# Shaping a nanobody against a Bacillales N-acetyltransferase domain protein

The starting design is a nanobody that sits across strands of its target, an N-acetyltransferase domain-containing protein from Bacillales, and reaches a neighboring helix and loops.

Target sequence: MAGQLYLMKPCAELQAEYISFYEEWKESGEPIVPWVVDREPYDFPAYLEFLESESNEENLPDGYVPHSTYWLVNEERRIVGAVNIRHRLNERLRKNSGHIGYGIRPSERRKGYATEILAQALPITSELGINEVLVICDYDNVASEKTIRKNGGVFESECTDDDGLVIRRFWITRPS

Starting nanobody: EVQLVESGGGLVQAGGSLRLSCVASGIDDKLGVVAWYRQPPGNERDWVATISDDGTDYADSVKGRFTVSRDNAKNTLYLQMNSLEPEDTATYYCWDIRNKIWGQGTLVTVSS

Here is the predicted structure of the unmutated complex.
């Protein structure tokens, strides 16, 4: 079964696999997406605690939104991507970031995994009560736009974000 | 079948105000993500404002002057337009993102 990929909650059992994933991304020199992957993981128990604590609204400052992280893992336990799901939007997220940030390991790209990670994230958004999902990409990122459209994204707008970058906003409606 | 009907357009002097309405019919539940767009004469449709369960957002050119709201009991979307300028002259459309349906449009003309 080609493409047997599964989203998993971060776990201690995959420490070596995650550090390999992180180091490949850092060595690439590319901007890391989602932002939680850019955080240094070498104190791995602390990293897992950070991810867990950030998913609980009780522990967050006013105005900060909870978010959940998942790893896209293949049958050999290789981590090929990561996705971060914000449980709701504040004004900044609505403008710049949306509900979902995701990224695919540099060496694993162009295999349809971006489409798959977004597709698997969408049922999780439904479990969180998010029935209309905002996904944002850079205006010139044709691959990301195709991924979003393949997952049912409907174009809303093209705008300039807080950093001066032109972005495109899409909404994905979950089945009721 | 979902249908959207805009109303409230007309002629107004610069500095004036108008309130547009968009009434949805054929909705099974409530309005989802809905948005206002405008098409100036001879131009493409431009995004104006969106309202969703997570809040509202506005194009930079209208922020502070326009307010989008909705009344779910009436399945109606509103656009309050204040401090209108001649550059706001356009046909205004509402769009239901969930159902991918446009309204017919309502013309707003702002005279100098």
């Amino acid at each position: 079964m080609a493409g047997q990929l599964y989203l998993m909650k971060p776990c201690a059992e995959l420490q070596a696999e995650y550090i390999s994933f992180y180091e490949e991304w850092k060595e690439s020199g590319e901007p890391i997406v989602p932002w939680v992957v850019d955080r240094e993981p070498y104190d791995f128990p602390a990293y897992l605690e950070f991810l867990e604590s950030e998913s609980n609204e009780e522990n967050l400052p006013d105005g900060y939104v909870p978010h959940s992280t998942y790893w896209l893992v293949n049958e050999e336990r290789r981590i090929v991507g990561a996705v971060n799901i914000r449980h709701r939007l504040n004004e900044r997220l609505r403008k710049n970031s949306g509900h979902i940030g995701y990224g695919i390991r540099p060496s694993e790209r162009r295999k349809g995994y971006a489409t798959e990670i977004l597709a698997q994230a969408l049922p999780i958004t439904s479990e969180l009560g998010i029935n209309e999902v905002l996904v944002i990409c850079d205006y010139d990122n044709v691959a990301s736009e195709k991924t979003i459209r393949k997952n049912g994204g409907v174009f809303e707008s093209e705008c300039t974000d807080d950093d001066g970058l032109v972005i495109r906003r899409f909404w994905i409606t979950r089945p009721s | 079948e979902v249908q959207l009907v805009e109303s409230g357009g007309g002629l107004v002097q610069a500095g004036g105000s108008l309130r547009l309405s968009c009434v949805a019919s054929g909705i099974d539940d409530k309005l989802g993500v809905v948005a206002w767009y405008r098409q100036p004469p001879g131009n493409e449709r431009d995004w104006v404002a969106t309202i969703s369960d997570d809040g509202t957002d506005y194009a930079d050119s209208v922020k502070g002057r326009f307010t989008v709201s909705r009344d779910n009991a009436k399945n109606t979307l509103y656009l309050q337009m204040n401090s209108l300028e001649p550059e706001d002259t356009a046909t205004y459309y509402c769009w239901d993102i969930r159902n991918k349906i446009w309204g017919q449009g309502t013309l707003v003309t702002v005279s100098s």

Numbering runs sequentially along each chain, without an antibody scheme. The binder's Val33, Ser52 and Ile97, one from each CDR loop, gather around target Trp171, while its Tyr37, Trp47 and Thr50 meet target Glu156. In CDR2, Asp54 hydrogen-bonds to the target's loops, and Asp57 pairs with target Arg94 and Arg169. All structures and binding outcomes here are computational estimates, not measurements.

## Lys100→Glu

What does reversing a CDR3 charge with Lys100→Glu do? It is predicted to improve binding, and the change is kept. Either side chain rests against target Val154, so that contact alone does not explain the gain. Elsewhere, target Glu132 trades its salt bridge with binder Arg98 for packing and a backbone hydrogen bond with binder Asp53, although this brings two acids close.

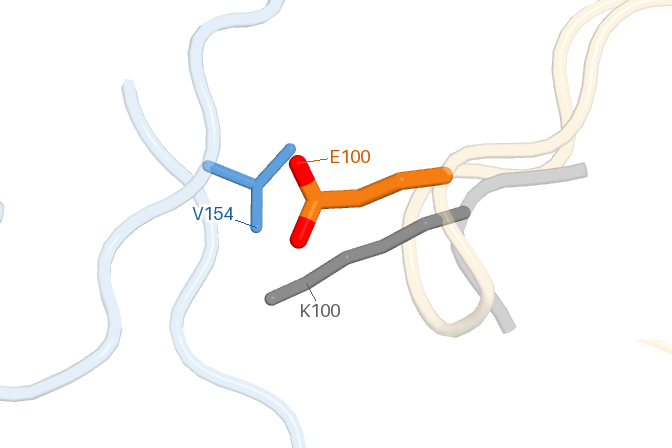
Lys100→Glu beside target Val154, with the old side chain gray, the new one orange and the target blue. Throughout, dashed lines are the polar contacts of just the one model drawn; the discussion ignores those that don't recur across predictions.

## Lys30→Gly

Does removing a CDR1 side chain with Lys30→Gly matter? Predicted binding is stronger, so the glycine stays. Neither residue makes lasting contact with the target, which leaves the cause unclear. Glycine's flexibility may help the loop settle.

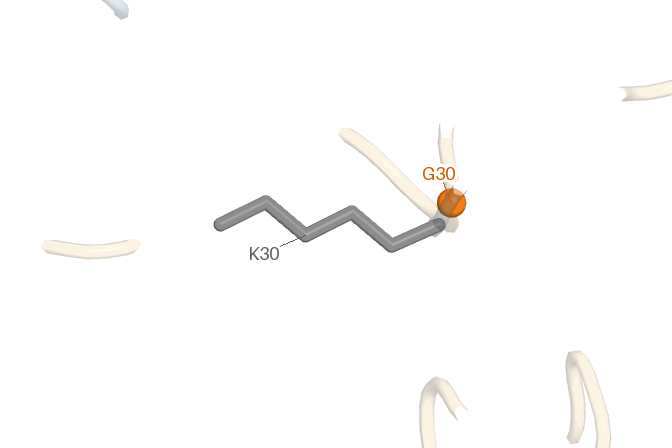
Lys30→Gly, with no target residue near enough to draw.

## Gly32→Asp + Ser52→Ala + Arg98→Glu

How do Gly32→Asp + Ser52→Ala + Arg98→Glu fare together? They are predicted to impair binding severely and are dropped. In the best design so far, Gly32 grazes target Glu132, Ser52 meets target Trp171, and Arg98 lies against target Thr173, near Arg174. The variant cannot be placed reliably on the target. Repulsion between Asp32 and target Glu132 is one possible cause.

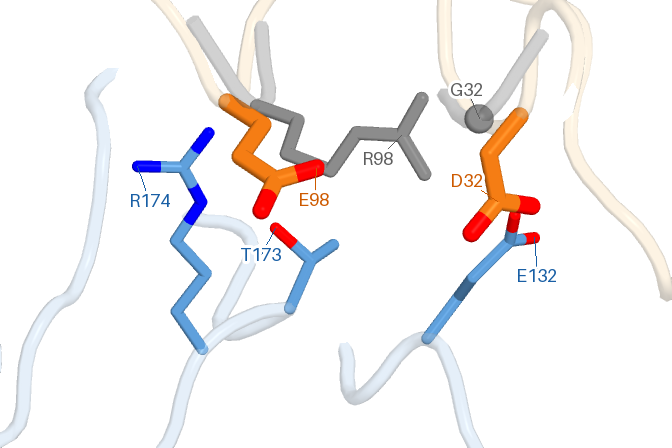
Arg98→Glu and Gly32→Asp laid onto the earlier pose, with target Glu132, Thr173 and Arg174.

## Val34→Met + Asp53→Asn + Thr56→Ala

What follows from Val34→Met + Asp53→Asn + Thr56→Ala? Predicted binding is stronger, and all three carry forward. Asn53 keeps the packing and backbone hydrogen bond with target Glu132 while shedding the like charge, and binder Arg70 gains a salt bridge to that glutamate. Ala56 preserves a backbone hydrogen bond to target Arg94, and position 34 stays out of steady contact. Charge relief is a plausible explanation, though no change is tested alone.

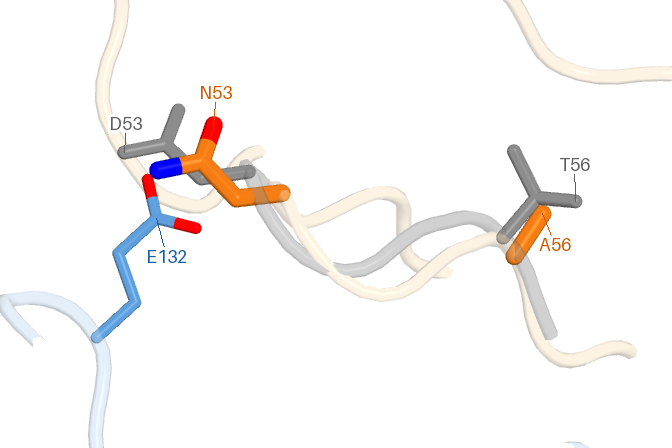
Asp53→Asn and Thr56→Ala, shown with target Glu132.

## Leu31→Ile + Asp54→Glu + Ala56→Arg

Where do Leu31→Ile + Asp54→Glu + Ala56→Arg lead? Predicted binding is far weaker, and the variant, whose placement is uncertain, is set aside. Leu31 only brushes target Glu132, but Asp54 hydrogen-bonds with target Leu89, Arg94 and His99. A longer acid could disturb that geometry, while an arginine at 56 might be repelled by target Arg94.

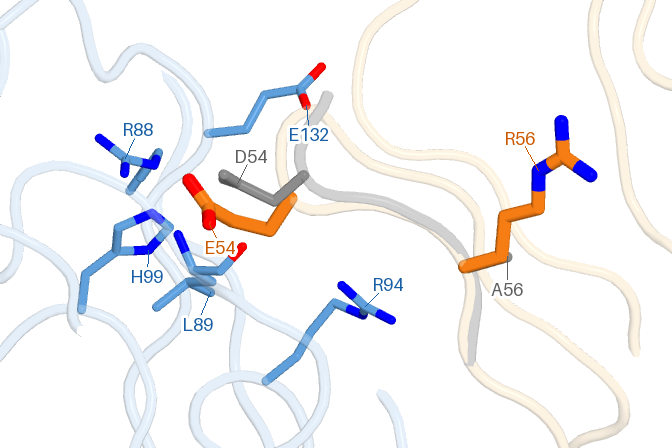
Asp54→Glu and Ala56→Arg laid onto the earlier pose, with target Arg88, Leu89, Arg94 and His99.

## Leu31→Asn + Val33→Met + Ile97→Trp

How does the design respond to Leu31→Asn + Val33→Met + Ile97→Trp? The set is predicted to impair binding greatly and is not kept. Leu31 is peripheral, whereas Val33 and Ile97 both press against target Trp171. Enlarging both may crowd that surface, although there is no dependable model of the complex to confirm it.

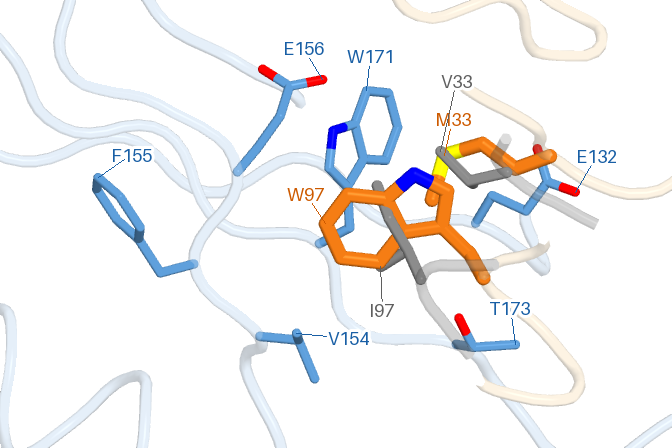
Ile97→Trp and Val33→Met among target Glu132, Val154, Glu156 and Trp171.

## Asp57→Ser + Ile97→Phe

What is the effect of Asp57→Ser + Ile97→Phe? The pair is predicted to improve binding and joins the best design so far. Ser57 gives up salt bridges to target Arg94 and Arg169 for a hydrogen bond to Arg169. Phe97 meets target Val154, Glu156 and Trp171 as isoleucine does, and its flat ring may cover them more fully, though either change could account for the gain.

The surrounding packing also shifts. Target Thr173 now meets binder Val33 instead of Arg98, binder Asp54 reaches target Arg88, and binder Thr50 stops leaning on target Glu156 while keeping its hydrogen bond.

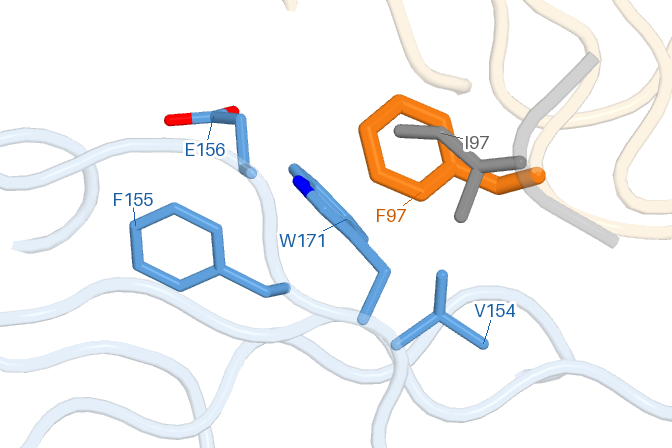
Ile97→Phe with target Val154, Phe155, Glu156 and Trp171.

## Asn53→Asp + Phe97→Ile

What if Asn53→Asp + Phe97→Ile restore two starting residues? Predicted binding is weaker, so Asn53 and Phe97 remain. Asp53 again puts a negative charge beside target Glu132, and Ile97 misses target Glu156. Binder Thr50 regains its packing there, but Val33 loses target Thr173. The result supports at least one of the earlier changes without separating them.

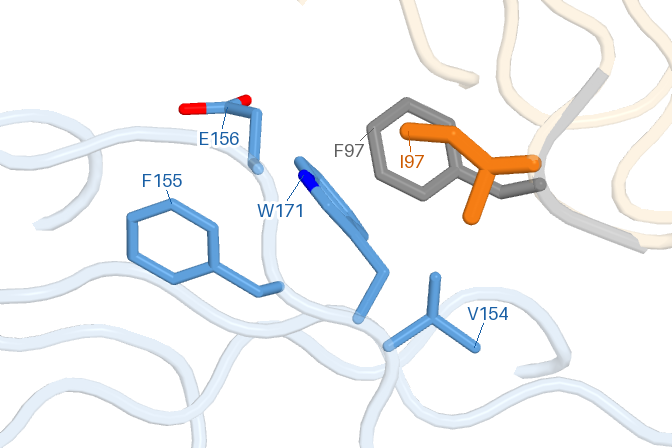
Phe97→Ile with target Val154, Phe155, Glu156 and Trp171.

## Thr50→Lys

How does Thr50→Lys, a positive charge in CDR2, turn out? It is predicted to impair binding sharply, and threonine stays. Thr50 hydrogen-bonds to target Glu156 and nestles against target Trp171. Lysine might seem a natural partner for the glutamate, yet no trustworthy bound arrangement emerges. Its long chain probably does not fit.

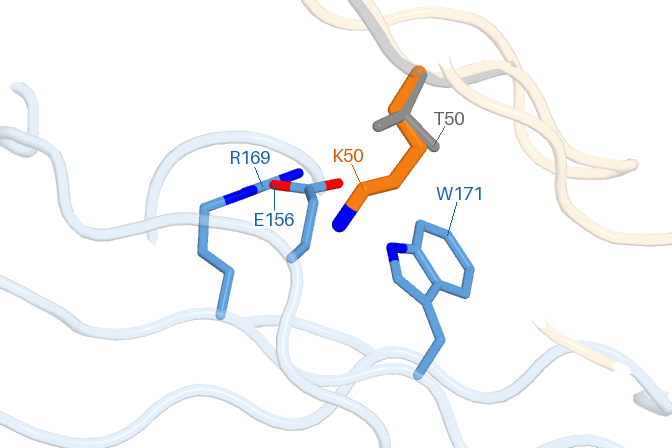
Thr50→Lys laid onto the earlier pose, with target Glu156, Arg169 and Trp171.

## Asp54→Ile

What happens when Asp54→Ile swaps an acid for a hydrophobic side chain? Predicted binding weakens, and the change is dropped. Isoleucine touches target Leu89, Arg94, His99 and Trp171 and retains the backbone bond to Arg94. However, the hydrogen bonds to His99 and the Leu89 backbone disappear, as does binder Lys63's salt bridge with target Glu91. Nonpolar packing seems a poor substitute for these polar links.

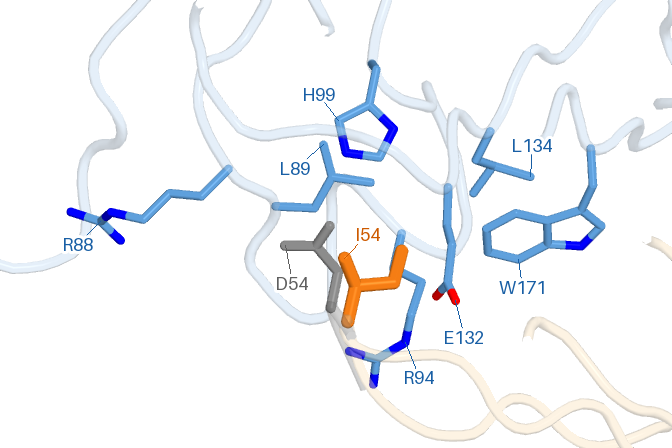
Asp54→Ile among target Arg88, Leu89, Arg94, His99 and Trp171.

## Val33→Lys + Ser52→Asp + Asn53→Leu

Do Val33→Lys + Ser52→Asp + Asn53→Leu help or hinder? Predicted binding is much weaker, and none is adopted. Val33 and Ser52 flank target Trp171, while Asn53 lies against target Glu132. Burying new charges beside the tryptophan could be costly, but the variant's position is too uncertain to assign contacts.

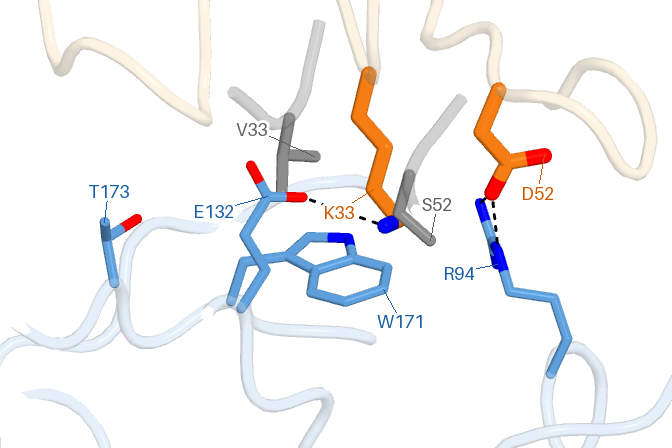
Val33→Lys and Ser52→Asp with target Arg94, Glu132, Trp171 and Thr173.

## Phe97→Tyr

What difference does the hydroxyl of Phe97→Tyr make? It is predicted to impair binding, so phenylalanine is retained. Both rings contact target Val154, Glu156 and Trp171. Binder Val33 gains a backbone hydrogen bond to target Glu132 and binder Trp47 reaches target Cys159, while binder Lys63 loses its salt bridge. These mixed shifts give no clear explanation. The hydroxyl may give up water without finding a partner.

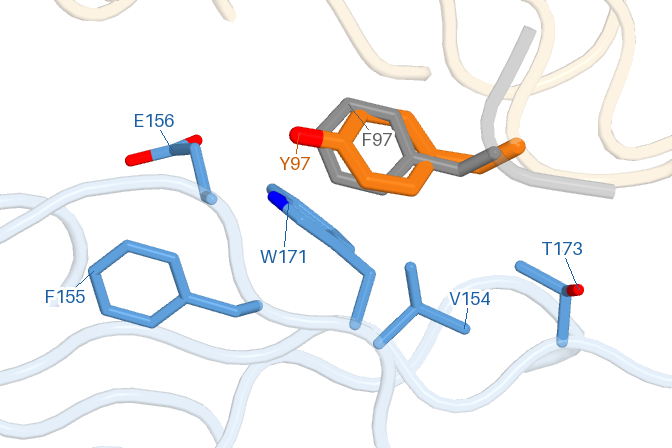
Phe97→Tyr beside target Val154, Glu156, Trp171 and Thr173.

## Val33→Leu + Phe97→Leu

How do two leucines, Val33→Leu + Phe97→Leu, compare? Predicted binding is weaker, and neither is kept. Leu97 holds target Trp171 but loses Val154 and Glu156. Leu33 gains a backbone hydrogen bond to target Glu132 but loses Thr173, and binder Arg70's salt bridge goes too. Thinner coverage of the strands may be responsible.

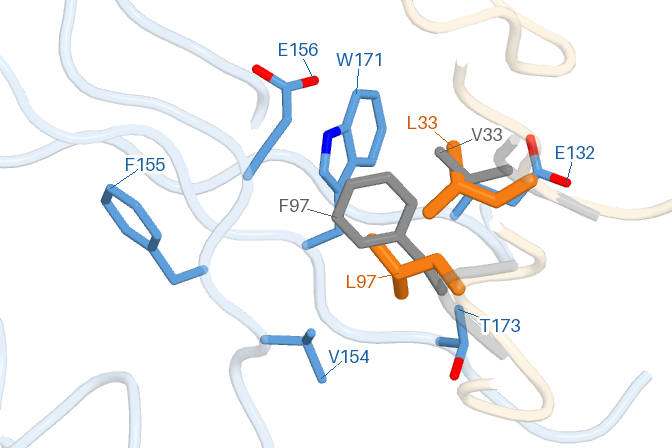
Phe97→Leu and Val33→Leu with target Glu132, Val154, Glu156, Trp171 and Thr173.

## Val33→Trp + Ala56→Glu

What comes of Val33→Trp + Ala56→Glu? Together they are predicted to impair binding severely and are discarded. Val33 fits among target Glu132, Trp171 and Thr173, where tryptophan may be too bulky. Ala56 bonds to target Arg94 through its backbone, and without a reliable placement, the glutamate's effect there is unknown.

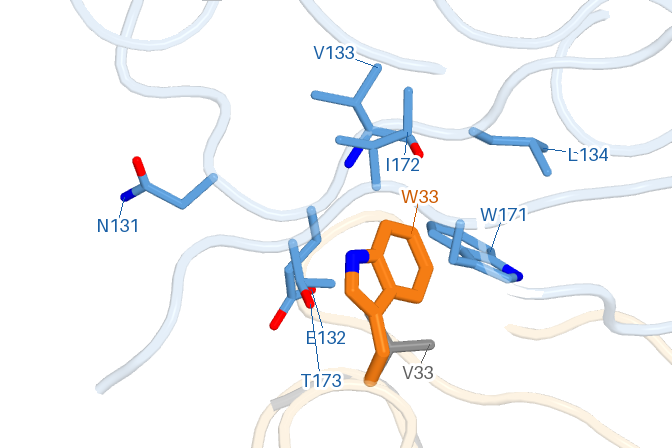
Val33→Trp laid onto the earlier pose, near target Glu132, Trp171 and Thr173.

## Asp29→Gly + Val33→Gly + Ser57→Phe

How do Asp29→Gly + Val33→Gly + Ser57→Phe perform? Predicted binding is far weaker, with no convincing bound position, and the best design so far stands. Asp29 only skims target Ser176. Gly33 would remove valine's packing and Phe57 the hydroxyl available to target Arg169, so either loss could contribute.

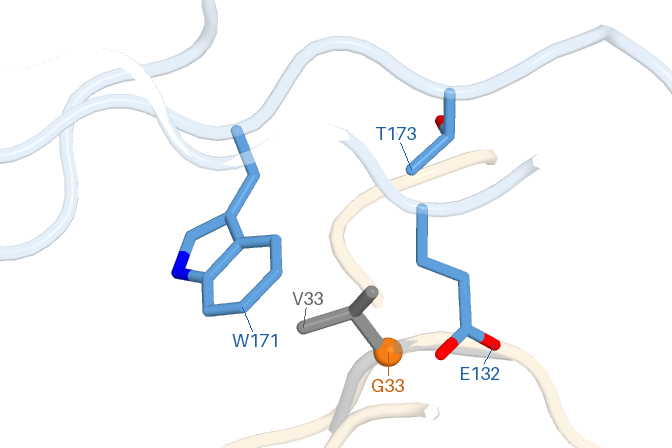
Val33→Gly with target Glu132, Trp171 and Thr173.

## The resulting design and what the target wants

The best design overall carries Lys30→Gly + Val34→Met + Asp53→Asn + Thr56→Ala + Asp57→Ser + Ile97→Phe + Lys100→Glu. Its predicted binding is far stronger than the starting design's, and its interface is modelled with confidence.

Final nanobody: EVQLVESGGGLVQAGGSLRLSCVASGIDDGLGVMAWYRQPPGNERDWVATISNDGASYADSVKGRFTVSRDNAKNTLYLQMNSLEPEDTATYYCWDFRNEIWGQGTLVTVSS

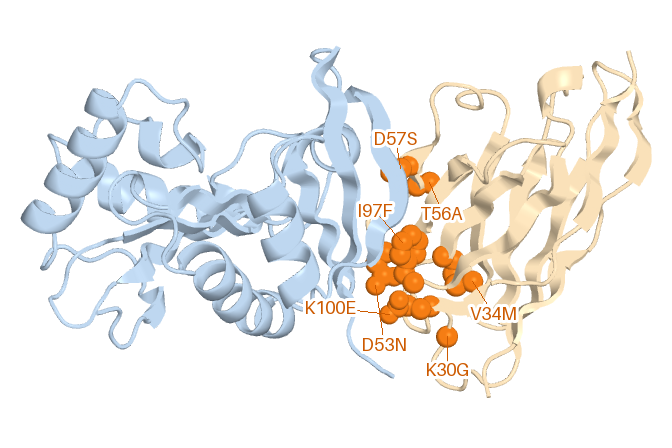
The whole final complex, with the target pale blue, the binder pale orange and side chains that differ from the start as orange spheres.

The predictions favor a close fit around target Trp171 and Glu156. The binder supplies compact Val33, Thr50 and Ser52, with Phe97 extending to target Val154 and framework Tyr37 and Trp47 holding Glu156. Around this core, they favor Asp54's hydrogen bonds to the target's loops, Ala56 and Ser57 beside target Arg94 and Arg169, and neutral Asn53 with positive Arg70 at target Glu132. Gly30 and Glu100 are each preferred to lysine, for less evident reasons.

Single changes argue against lysine at binder position 50, isoleucine at 54 and tyrosine at 97. More tentatively, since the evidence comes from combined changes, the predictions disfavor replacing Val33, placing acids near target Glu132, and crowding target Trp171 with very bulky or charged side chains.